Reading a nanobody interface on a secreted alpha-galactosidase

Our target was a secreted alpha-galactosidase from Burkholderiaceae, and the sequence here may be only one domain of it. Enzymes of this family cut terminal alpha-linked galactose from sugars.

Target sequence: MSSCGACSGGQDVGYVGNGDGTSNGTLTINGISVAADGTYSVAIAYVNGDSAPRSAQLSFDGAAPVSVSFPSTGGWGNVSTLTVTGAFRQGSANTLKFANPTGWAPDIDGIGAPAKQ

The site combined strand residues, chiefly N24 to I29, with a glycine-rich loop from G9 to V16. R54, W76, W104 and the stretch from D107 to G110 lay around them. It therefore offered exposed strand backbone, some greasy and aromatic surface, and a few charges.

The binder was a nanobody of 123 residues, numbered sequentially along the chain.

Starting binder sequence: QVQLVESGGGLVQAGGSLRLSCAASGFISDYKLMGWYRQAPGKEREFVAAIDRKGNMEYYADSVKGRFTISRDNAKNTVYLQMNSLKPEDTAVYYCAVLQRRPGRGRLRPLYWGQGTQVTVSS

This is the structural model for those sequences.
């Protein structure tokens, strides 16, 4: 067990995804603030220590989810960034939801401030 | 060292709502999460929800998606579980927990437990 300031992990329950066929856990990032309605770039900090990519289905403000592939980060102590785009509404109540009903999602460490396109 | 005190349990009709609170005392590092587990009679304790230190990353079990909401008040070091659209199958002792993330697959490991609060949902 080493200190890893940029990463996090867990055991047992609260998984994001359904790689065991039963968990089907989800993650919602709340409180996302933007100054205006529009399309935004969002940098996602994540860890995927598998050699293969992991997928997650992303939903912006409850919209229909889109599938995003997260390449390997080369180890469970390694954080990488993936940028996605989606619509947010003016205010501080925006959300971004991560799920994967068919496999494990990457470990999500957080997001950067949205940047308007 | 860390103590967790749950409150807000009780008896409620199916379709009703209940709000659980968990006050934490002692030191909890920024890397830890707080969350809720539940245990129905004769069953293993199961994960319900968790929230990170900042309060903006919320994890939910499949069985409670869309019905339960976790939140926290950082000033009071207190976590809340708002339970709506309650069903008889939600009947359980609800335990507050401090959780550690573990490497790989987004796993959460419970480290500390509260004493539990009973929630009973009548049909």
């Amino acid at each position: 067990m080493s200190s890893c300031g940029a990463c996090s992990g867990g055991q047992d329950v609260g998984y994001v995804g359904n790689g065991d066929g039963t968990s089907n856990g989800t993650l919602t990032i709340n409180g996302i603030s933007v100054a205006a309605d529009g399309t935004y770039s969002v940098a996602i900090a994540y860890v995927n220590g598998d050699s293969a990519p992991r997928s997650a289905q992303l939903s912006f403000d409850g919209a229909a989810p889109v599938s995003v592939s997260f390449p390997s980060t080369g180890g469970w102590g390694n954080v990488s960034t993936l940028t996605v785009t989606g619509a947010f509404r003016q205010g501080s109540a925006n959300t971004l939801k991560f799920a994967n009903p068919t496999g494990w999602a990457p470990d999500i460490d957080g997001i950067g401030a949205p940047a308007k396109q | 060292q860390v103590q967790l005190v749950e409150s807000g349990g009780g008896l409620v009709q199916a379709g009703g709502s209940l709000r659980l609170s968990c006050a934490a005392s002692g030191f909890i590092s920024d890397y830890k999460l707080m969350g809720w587990y539940r245990q129905a009679p004769g069953k293993e304790r199961e994960f319900v929800a968790a929230i990170d230190r900042k309060g903006n990353m919320e994890y939910y079990a499949d069985s409670v998606k869309g019905r339960f909401t976790i939140s926290r008040d950082n000033a009071k070091n207190t976590v809340y579980l708002q339970m709506n659209s309650l069903k008889p199958e939600d009947t359980a002792v609800y335990y507050c927990a401090v959780l550690q993330r573990r490497p790989g697959r987004g796993r959460l490991r419970p480290l500390y437990w509260g004493q539990g609060t009973q929630v009973t949902v009548s049909s």

In the starting model, the second binding loop ran along the target's strand: binder N56 and E58 made backbone hydrogen bonds with target N30 and T28. The third loop, roughly binder 99 to 112, reached toward the glycine-rich loop. Structures and outcomes alike were computed; nothing was measured in the laboratory. Each trial was compared with the best design so far, which I'll call the template.

Trial 1 was E58Q, in the second loop. It was predicted to bind far worse than the template, which stayed unchanged. E58 had paired with target T28 through its backbone and also hydrogen-bonded to target N30. Glutamine is about the same size and still polar, but it has no charge, so the negative charge itself may have mattered. The model of the variant was too uncertain to show which contacts survived.

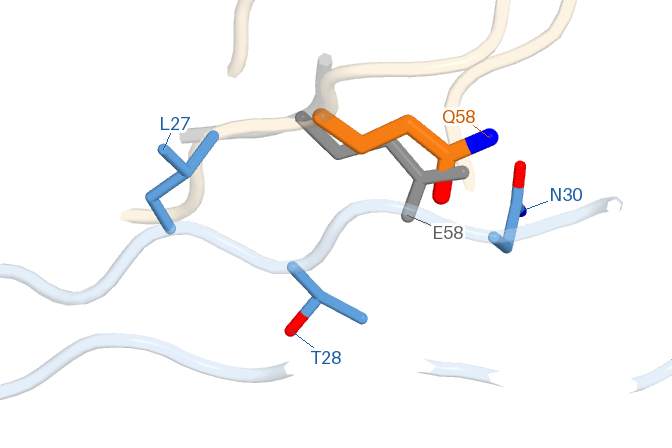
Close-up of E58Q near target L27, T28 and N30, with the old side chain gray, the new one orange and the target's residues blue. Dashes in these pictures mark polar contacts in a single prediction; only those that persist from model to model count as bonds in the text.

Trial 2 joined two mutations in the same loop, G55Q and Y59T. The pair was expected to be a weaker binder, and the template was kept. G55 had used its backbone to hydrogen-bond to target N30, while the ring of Y59 lay against target V16 and L27. Threonine is much smaller than tyrosine and has no ring, which probably cost greasy contact. The two changes came together, so the loss can't be divided between them.

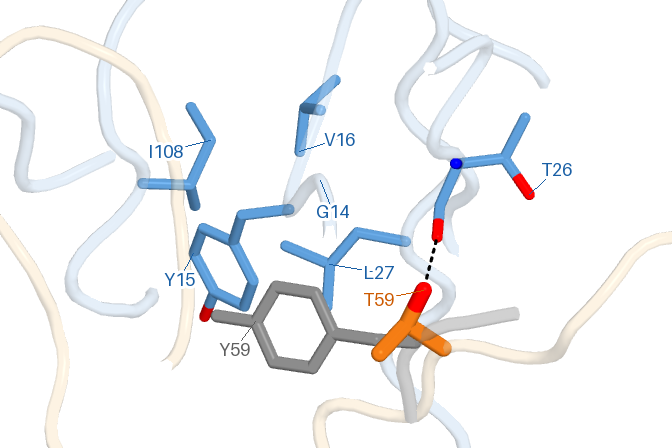
Close-up of Y59T, with target G14, Y15, V16, T26, L27 and I108.

Trial 3 returned to the glycine with G55P alone. This mutation was predicted to diminish binding greatly, and it was dropped. The template's contact here was the backbone hydrogen bond to target N30. Proline is bulkier and stiffer than glycine, and either property could have disturbed that stretch, though no reliable pose was available to check.

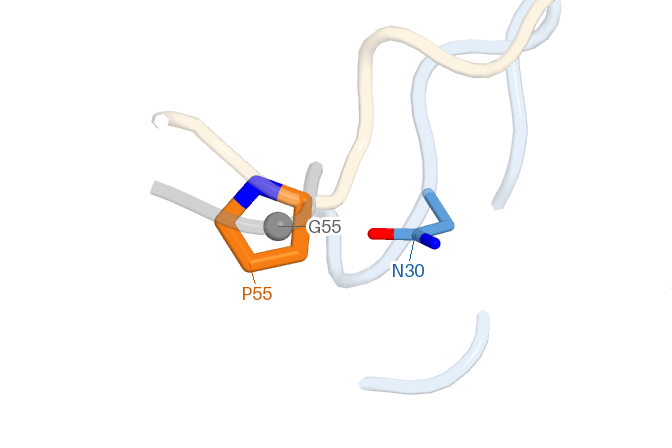
Close-up of G55P beside target N30, with the variant laid onto the earlier design's pose.

Trial 4 moved to the third loop with G104L and R109K. Together they were predicted to bind worse, so neither was carried forward. In the template, G104 only just reached target W76, and R109 only just reached target Q11. Lysine keeps arginine's positive charge, whereas leucine adds bulk where there had been none; crowding at 104 is a fair guess, but the trial didn't isolate it.

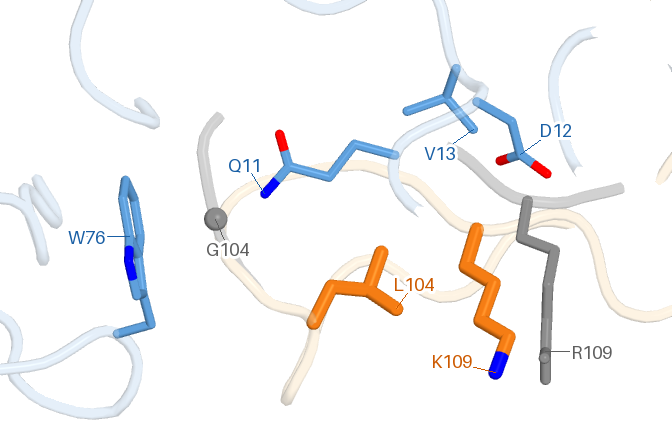
Close-up of G104L and R109K, with target Q11, D12, V13 and W76.

Trial 5 was D52N, in the second loop. It was expected to be a stronger binder and became the new template. Neither D52 nor N52 had a lasting contact with the target. The binder's pose shifted, and contacts from F47 to target G14 and from R107 to target Y15 disappeared. The mutation removed a negative charge, but the contacts don't explain why that should have helped.

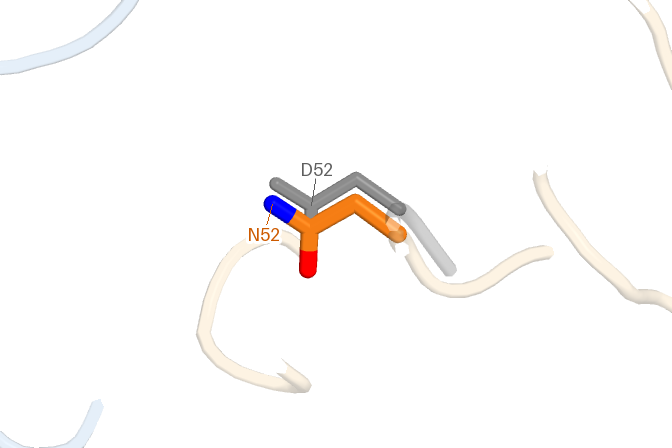
Close-up of D52N, where no target residue is close enough to be drawn.

Trial 6 put E58Y in the second loop and R107K in the third. The combination was predicted to bind far worse, and the template held. E58 still had its backbone pairing with target T28 and its hydrogen bond to target N30; R107 lay against target D12 and V13. Tyrosine has no negative charge, as was true of the glutamine tried earlier at 58. That may have hurt, though R107K could have contributed.

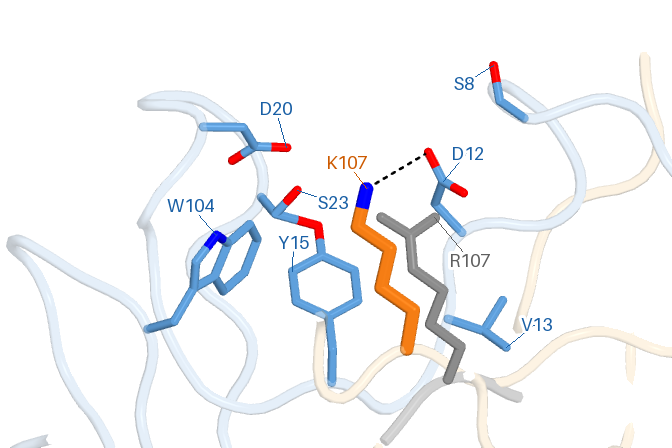
Close-up of R107K, with target S8, D12, V13, Y15, D20, S23 and W104.

Trial 7 changed two arginines in the third loop, R101A and R105G. The pair was predicted to boost binding by a large margin, and both mutations were carried forward. This had a price: R101 had hydrogen-bonded to the backbone of target I108 and formed a salt bridge with target D109. In the new pose, A101 rested on target V13, M57 reached target I29, E58 touched N30 more fully and Y59 gained V13. Shedding two large charged side chains may have let the binder settle closer, but the trial can't say which change mattered more.

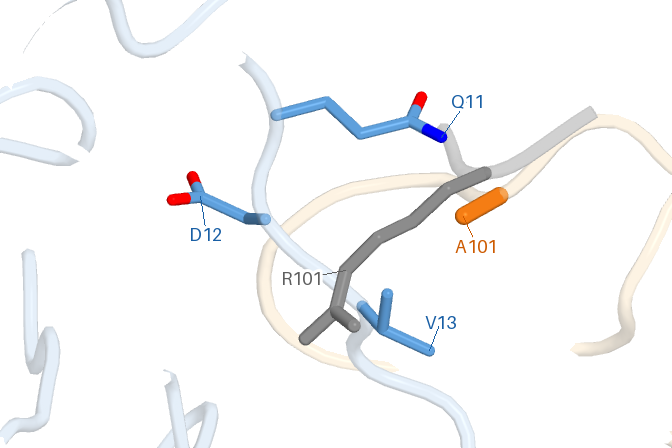
Close-up of R101A, with target Q11, D12 and V13 and the old binder laid onto the new pose.

Trial 8 tested P103V and G105F, both in the third loop. They were predicted to bind far worse, leaving the template as it was. P103 had been in contact with target D12 and W76, and G105 sat lightly near target G14, W104 and D107. Phenylalanine puts a large ring where glycine had no side chain, so crowding is a reasonable suspicion, with P103V as a second possible culprit.

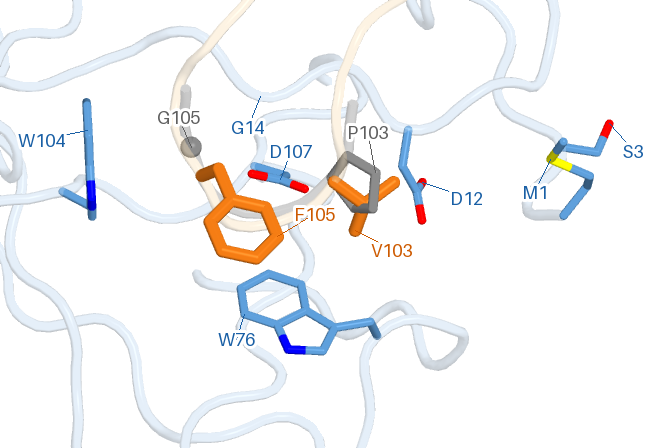
Close-up of P103V and G105F, with target M1, S3, D12, G14, W76, W104 and D107.

Trial 9 paired Y59I with P103Y. Binding was predicted to be far weaker, and the template stayed. Y59 had touched target V13, Y15, V16 and L27; I59 kept only V13. P103 had touched D12 and W76, while Y103 made just a light contact with W76. The backbone pairing between binder R102 and target G14 was lost too. Isoleucine is greasy but has no aromatic ring, which may be part of the reason.

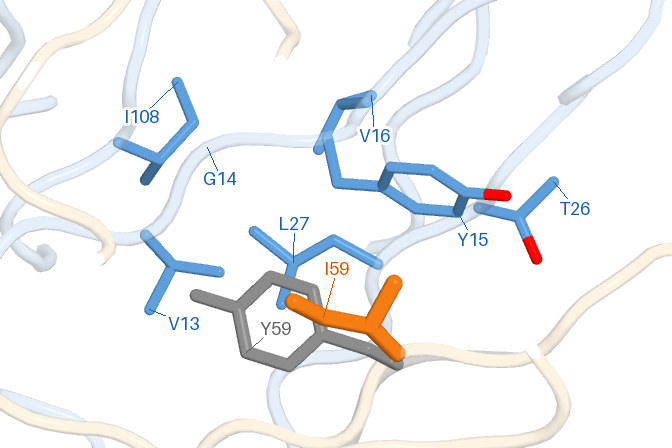
Close-up of Y59I, with target V13, G14, Y15, V16, T26, L27 and I108.

Trial 10 was G55F on its own. It was expected to be a far weaker binder, so G55 remained. The glycine's backbone still hydrogen-bonded to target N30 in the template. A large ring probably didn't fit there, although the variant gave no dependable pose to confirm it.

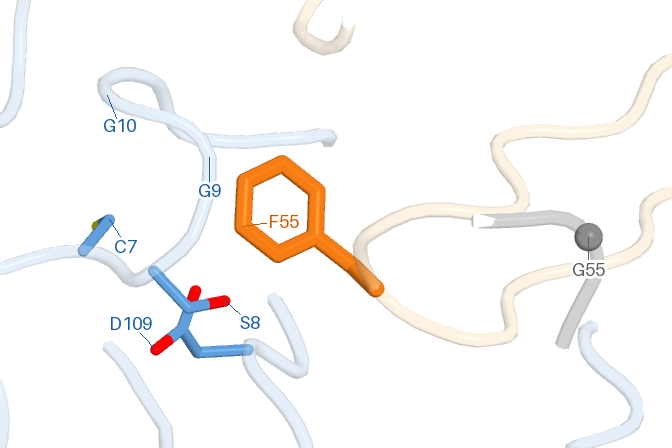
Close-up of G55F, with target C7, S8, G9, G10 and D109 and the variant laid onto the earlier design's pose.

Trial 11 placed a smaller greasy side chain at the same position, G55L. Again the prediction was far worse binding, and the template was kept. The contact at stake was the same backbone hydrogen bond to target N30. Leucine has no ring and proline's stiffness isn't an issue here, so added bulk is the simplest shared explanation.

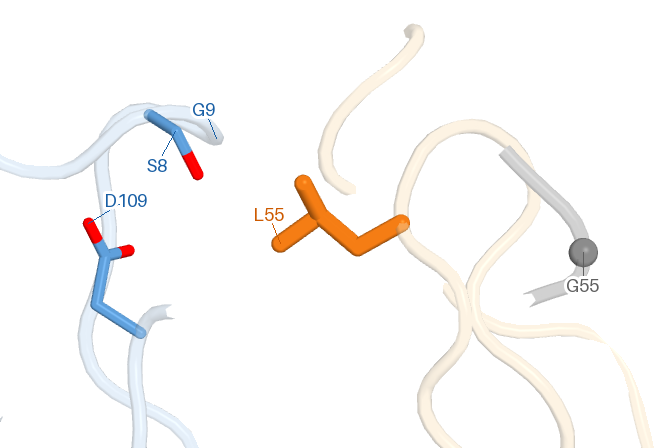
Close-up of G55L, with target S8, G9 and D109 and the variant laid onto the earlier design's pose.

Trial 12 was E58L. It was predicted to diminish binding severely, and E58 was retained. In the template, E58 paired with the backbone of target T28, hydrogen-bonded to target N30 and lay against N30. Leucine can't offer a charged or polar side chain to that asparagine, which probably explains at least part of the loss.

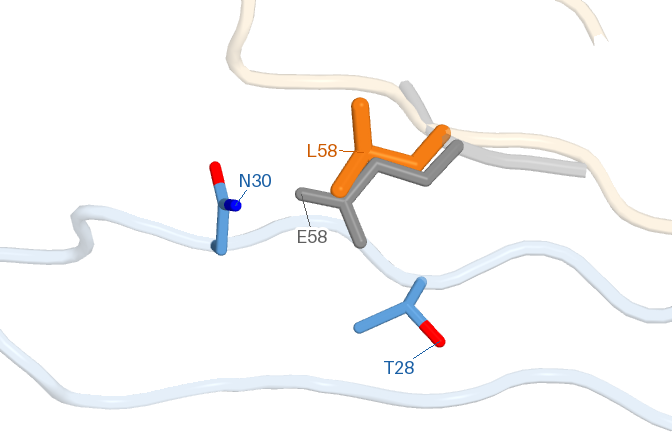
Close-up of E58L, with target T28 and N30.

Trial 13 brought together P103Y and G106L in the third loop. The two were predicted to bind far worse, and neither was kept. P103 had contacted target D12 and W76, while G106 lay lightly beside target G14, Y15 and W104. Both mutations added bulk, which may have crowded the loop, but their effects can't be separated.

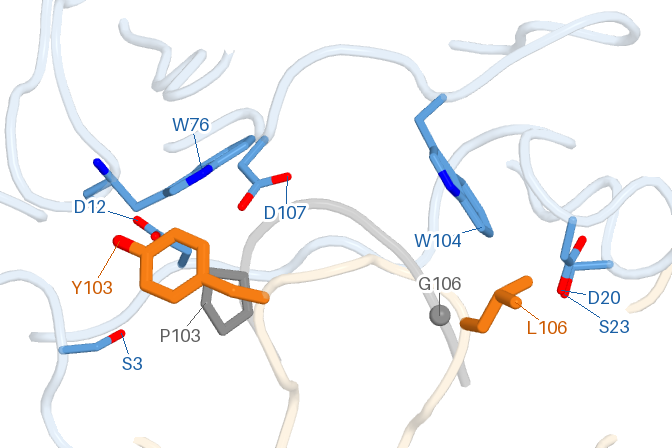
Close-up of P103Y and G106L, with target S3, D12, D20, S23, W76, W104 and D107 and the variant laid onto the earlier design's pose.

Trial 14 combined Y59Q with G106N. It was expected to be a much weaker binder, and the template didn't change. Y59 had covered target V13, Y15, V16 and L27. Glutamine is polar and has no ring, a poor exchange on a largely greasy patch, though G106N may also have done harm.

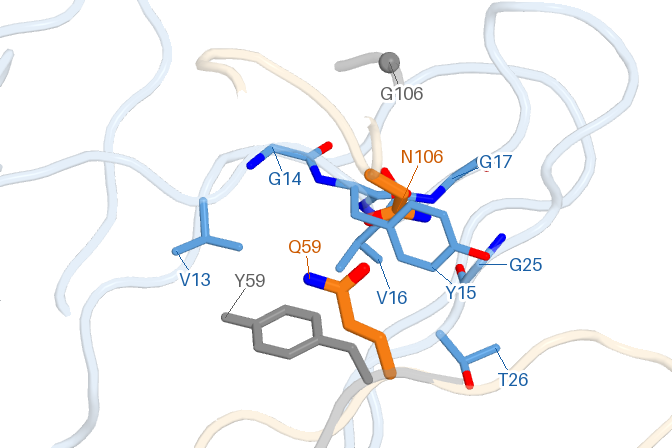
Close-up of Y59Q and G106N, with target V13, G14, Y15, V16, G17, G25 and T26 and the variant laid onto the earlier design's pose.

Trial 15 used G106N again, this time with Y31P in the first loop. The pair was predicted to bind worse, so the template remained. N106 actually gained contact with target Y15 and W104, and K65 gained T26. Against that, P31 lost the hold Y31 had on target G9 and Q11, and M57 lost I29. Losing the tyrosine ring may have outweighed the gains.

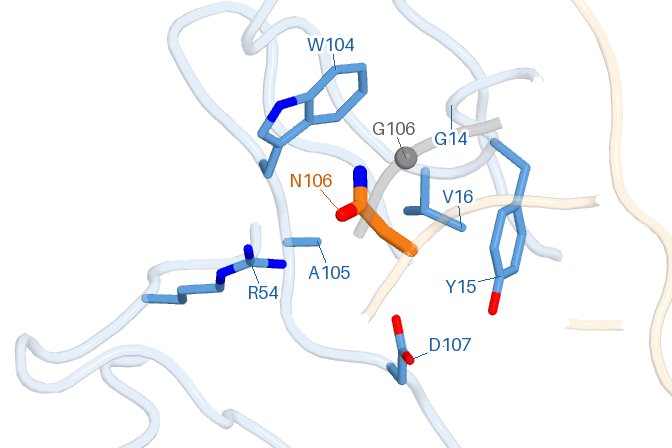
Close-up of G106N, with target G14, Y15, V16, R54, W104, A105 and D107 and the old binder laid onto the new pose.

Trial 16 joined Q100E and L108F in the third loop. Together they were predicted to bind better, and both entered the template. E100 stayed at the fringe, lightly near target S2 and Q11. F108 kept L108's contact with target Y15 and added V13, a sensible place for an aromatic ring. K65 also regained its hydrogen bond to the backbone of target N24 and touched T26. How much each mutation contributed is unknown.

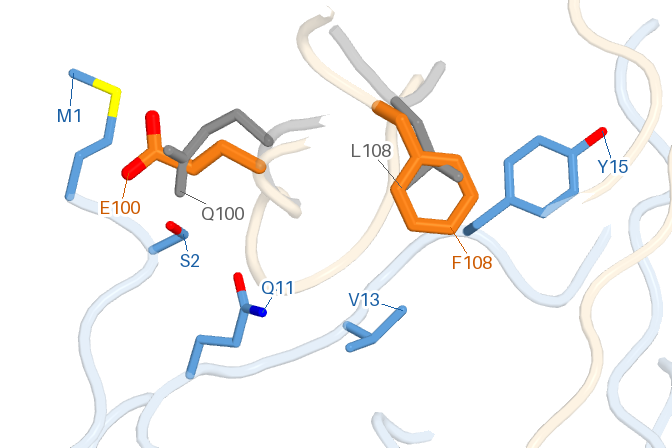
Close-up of Q100E and L108F, with target M1, S2, Q11, V13 and Y15.

Trial 17 was R102L. It was predicted to bind far worse and was set aside. The backbone pairing between position 102 and target G14 survived, so that bond wasn't the difference. K65, however, lost its contacts with target N24 and T26. Leucine also removes a positive charge, which may have mattered, but the contacts leave much of this large drop unexplained.

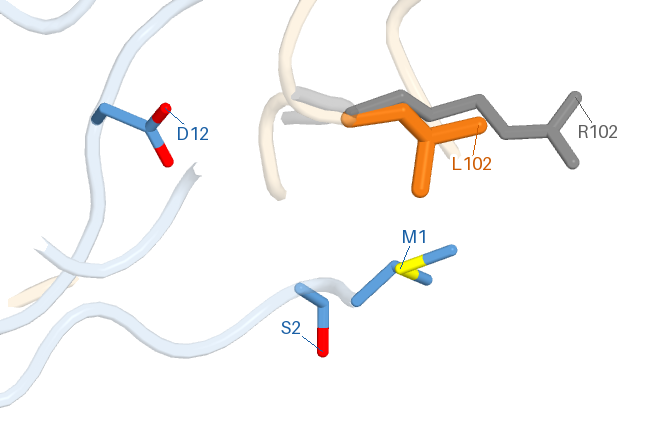
Close-up of R102L, with target M1, S2 and D12.

Trial 18 tried E100S and G105I. The prediction was far weaker binding, and the template stood. S100 lost even the light touch on target S2 and Q11. I105 kept the backbone pairing with target G14 that G105 had made, so a lost hydrogen bond there can't be the reason. Isoleucine's extra bulk may be, but the two changes weren't separated.

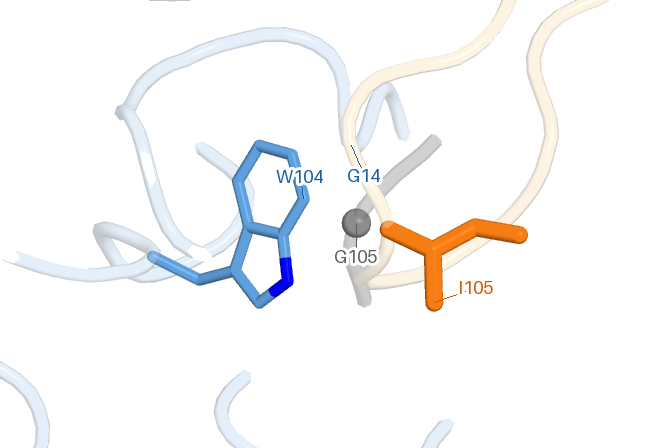
Close-up of G105I, with target G14 and W104.

Trial 19 coupled E100L with G104W. It was predicted to bind far worse, and neither mutation was adopted. G104 had used its backbone to hydrogen-bond to target R54 and D107. Tryptophan is the largest side chain of all, so crowding is likely, while E100L also swapped a charge for a greasy group.

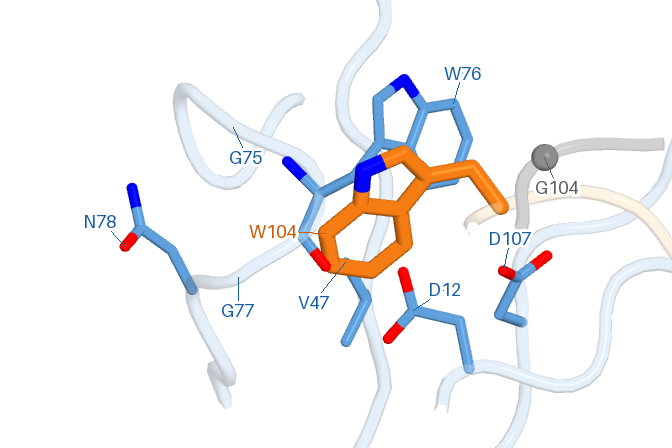
Close-up of G104W, with target D12, V47, G75, W76, G77, N78 and D107 and the variant laid onto the earlier design's pose.

The best design was therefore the template from trial 16, carrying D52N, R101A, R105G, Q100E and L108F. It was predicted to bind far better than the starting nanobody.

Best binder sequence: QVQLVESGGGLVQAGGSLRLSCAASGFISDYKLMGWYRQAPGKEREFVAAINRKGNMEYYADSVKGRFTISRDNAKNTVYLQMNSLKPEDTAVYYCAVLEARPGGGRFRPLYWGQGTQVTVSS

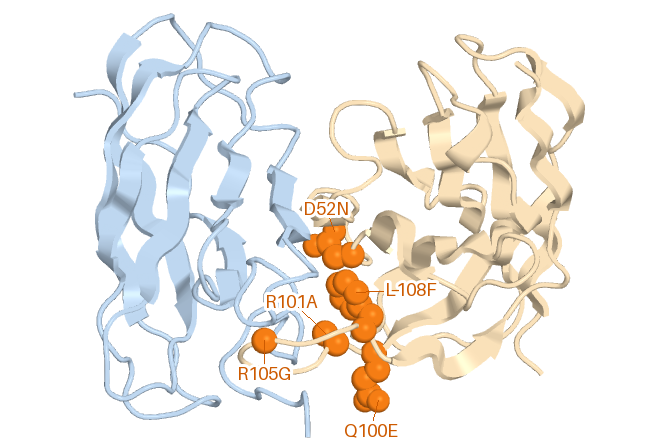
The whole final complex, with the target pale blue, the binder pale orange and the side chains that differ from the start as orange spheres.

What, then, does this target want from a binder? Along its strand, the predictions favor a second loop with glycine at 55, where every side chain tried was unfavorable, and glutamate at 58, where glutamine, tyrosine and leucine all fell well short. They also favor tyrosine at 59, over target V13, Y15, V16 and L27, though its replacements were only ever tested alongside other mutations. N56, Y60, D62 and K65 add hydrogen bonds along the strand, but were never varied.

Against the glycine-rich loop, the predictions favor a slim third loop: alanine at 101, proline at 103 and glycines at 104, 105 and 106. Arginine at 102 is worth keeping, as its one replacement was costly even alone. An aromatic ring at 108 suits target V13 and Y15, and glutamate at 100 came with it, so credit is shared. The evidence for 101 and 103 to 106 also comes from paired mutations, so it is suggestive rather than settled. Asparagine at 52 was favored for reasons the contacts don't reveal.

The things to avoid are bulk at the glycines, loss of the charge at 58 and loss of the ring at 59. A new contact is no guarantee either: N106 gained two neighbors in a design that was still predicted to bind worse.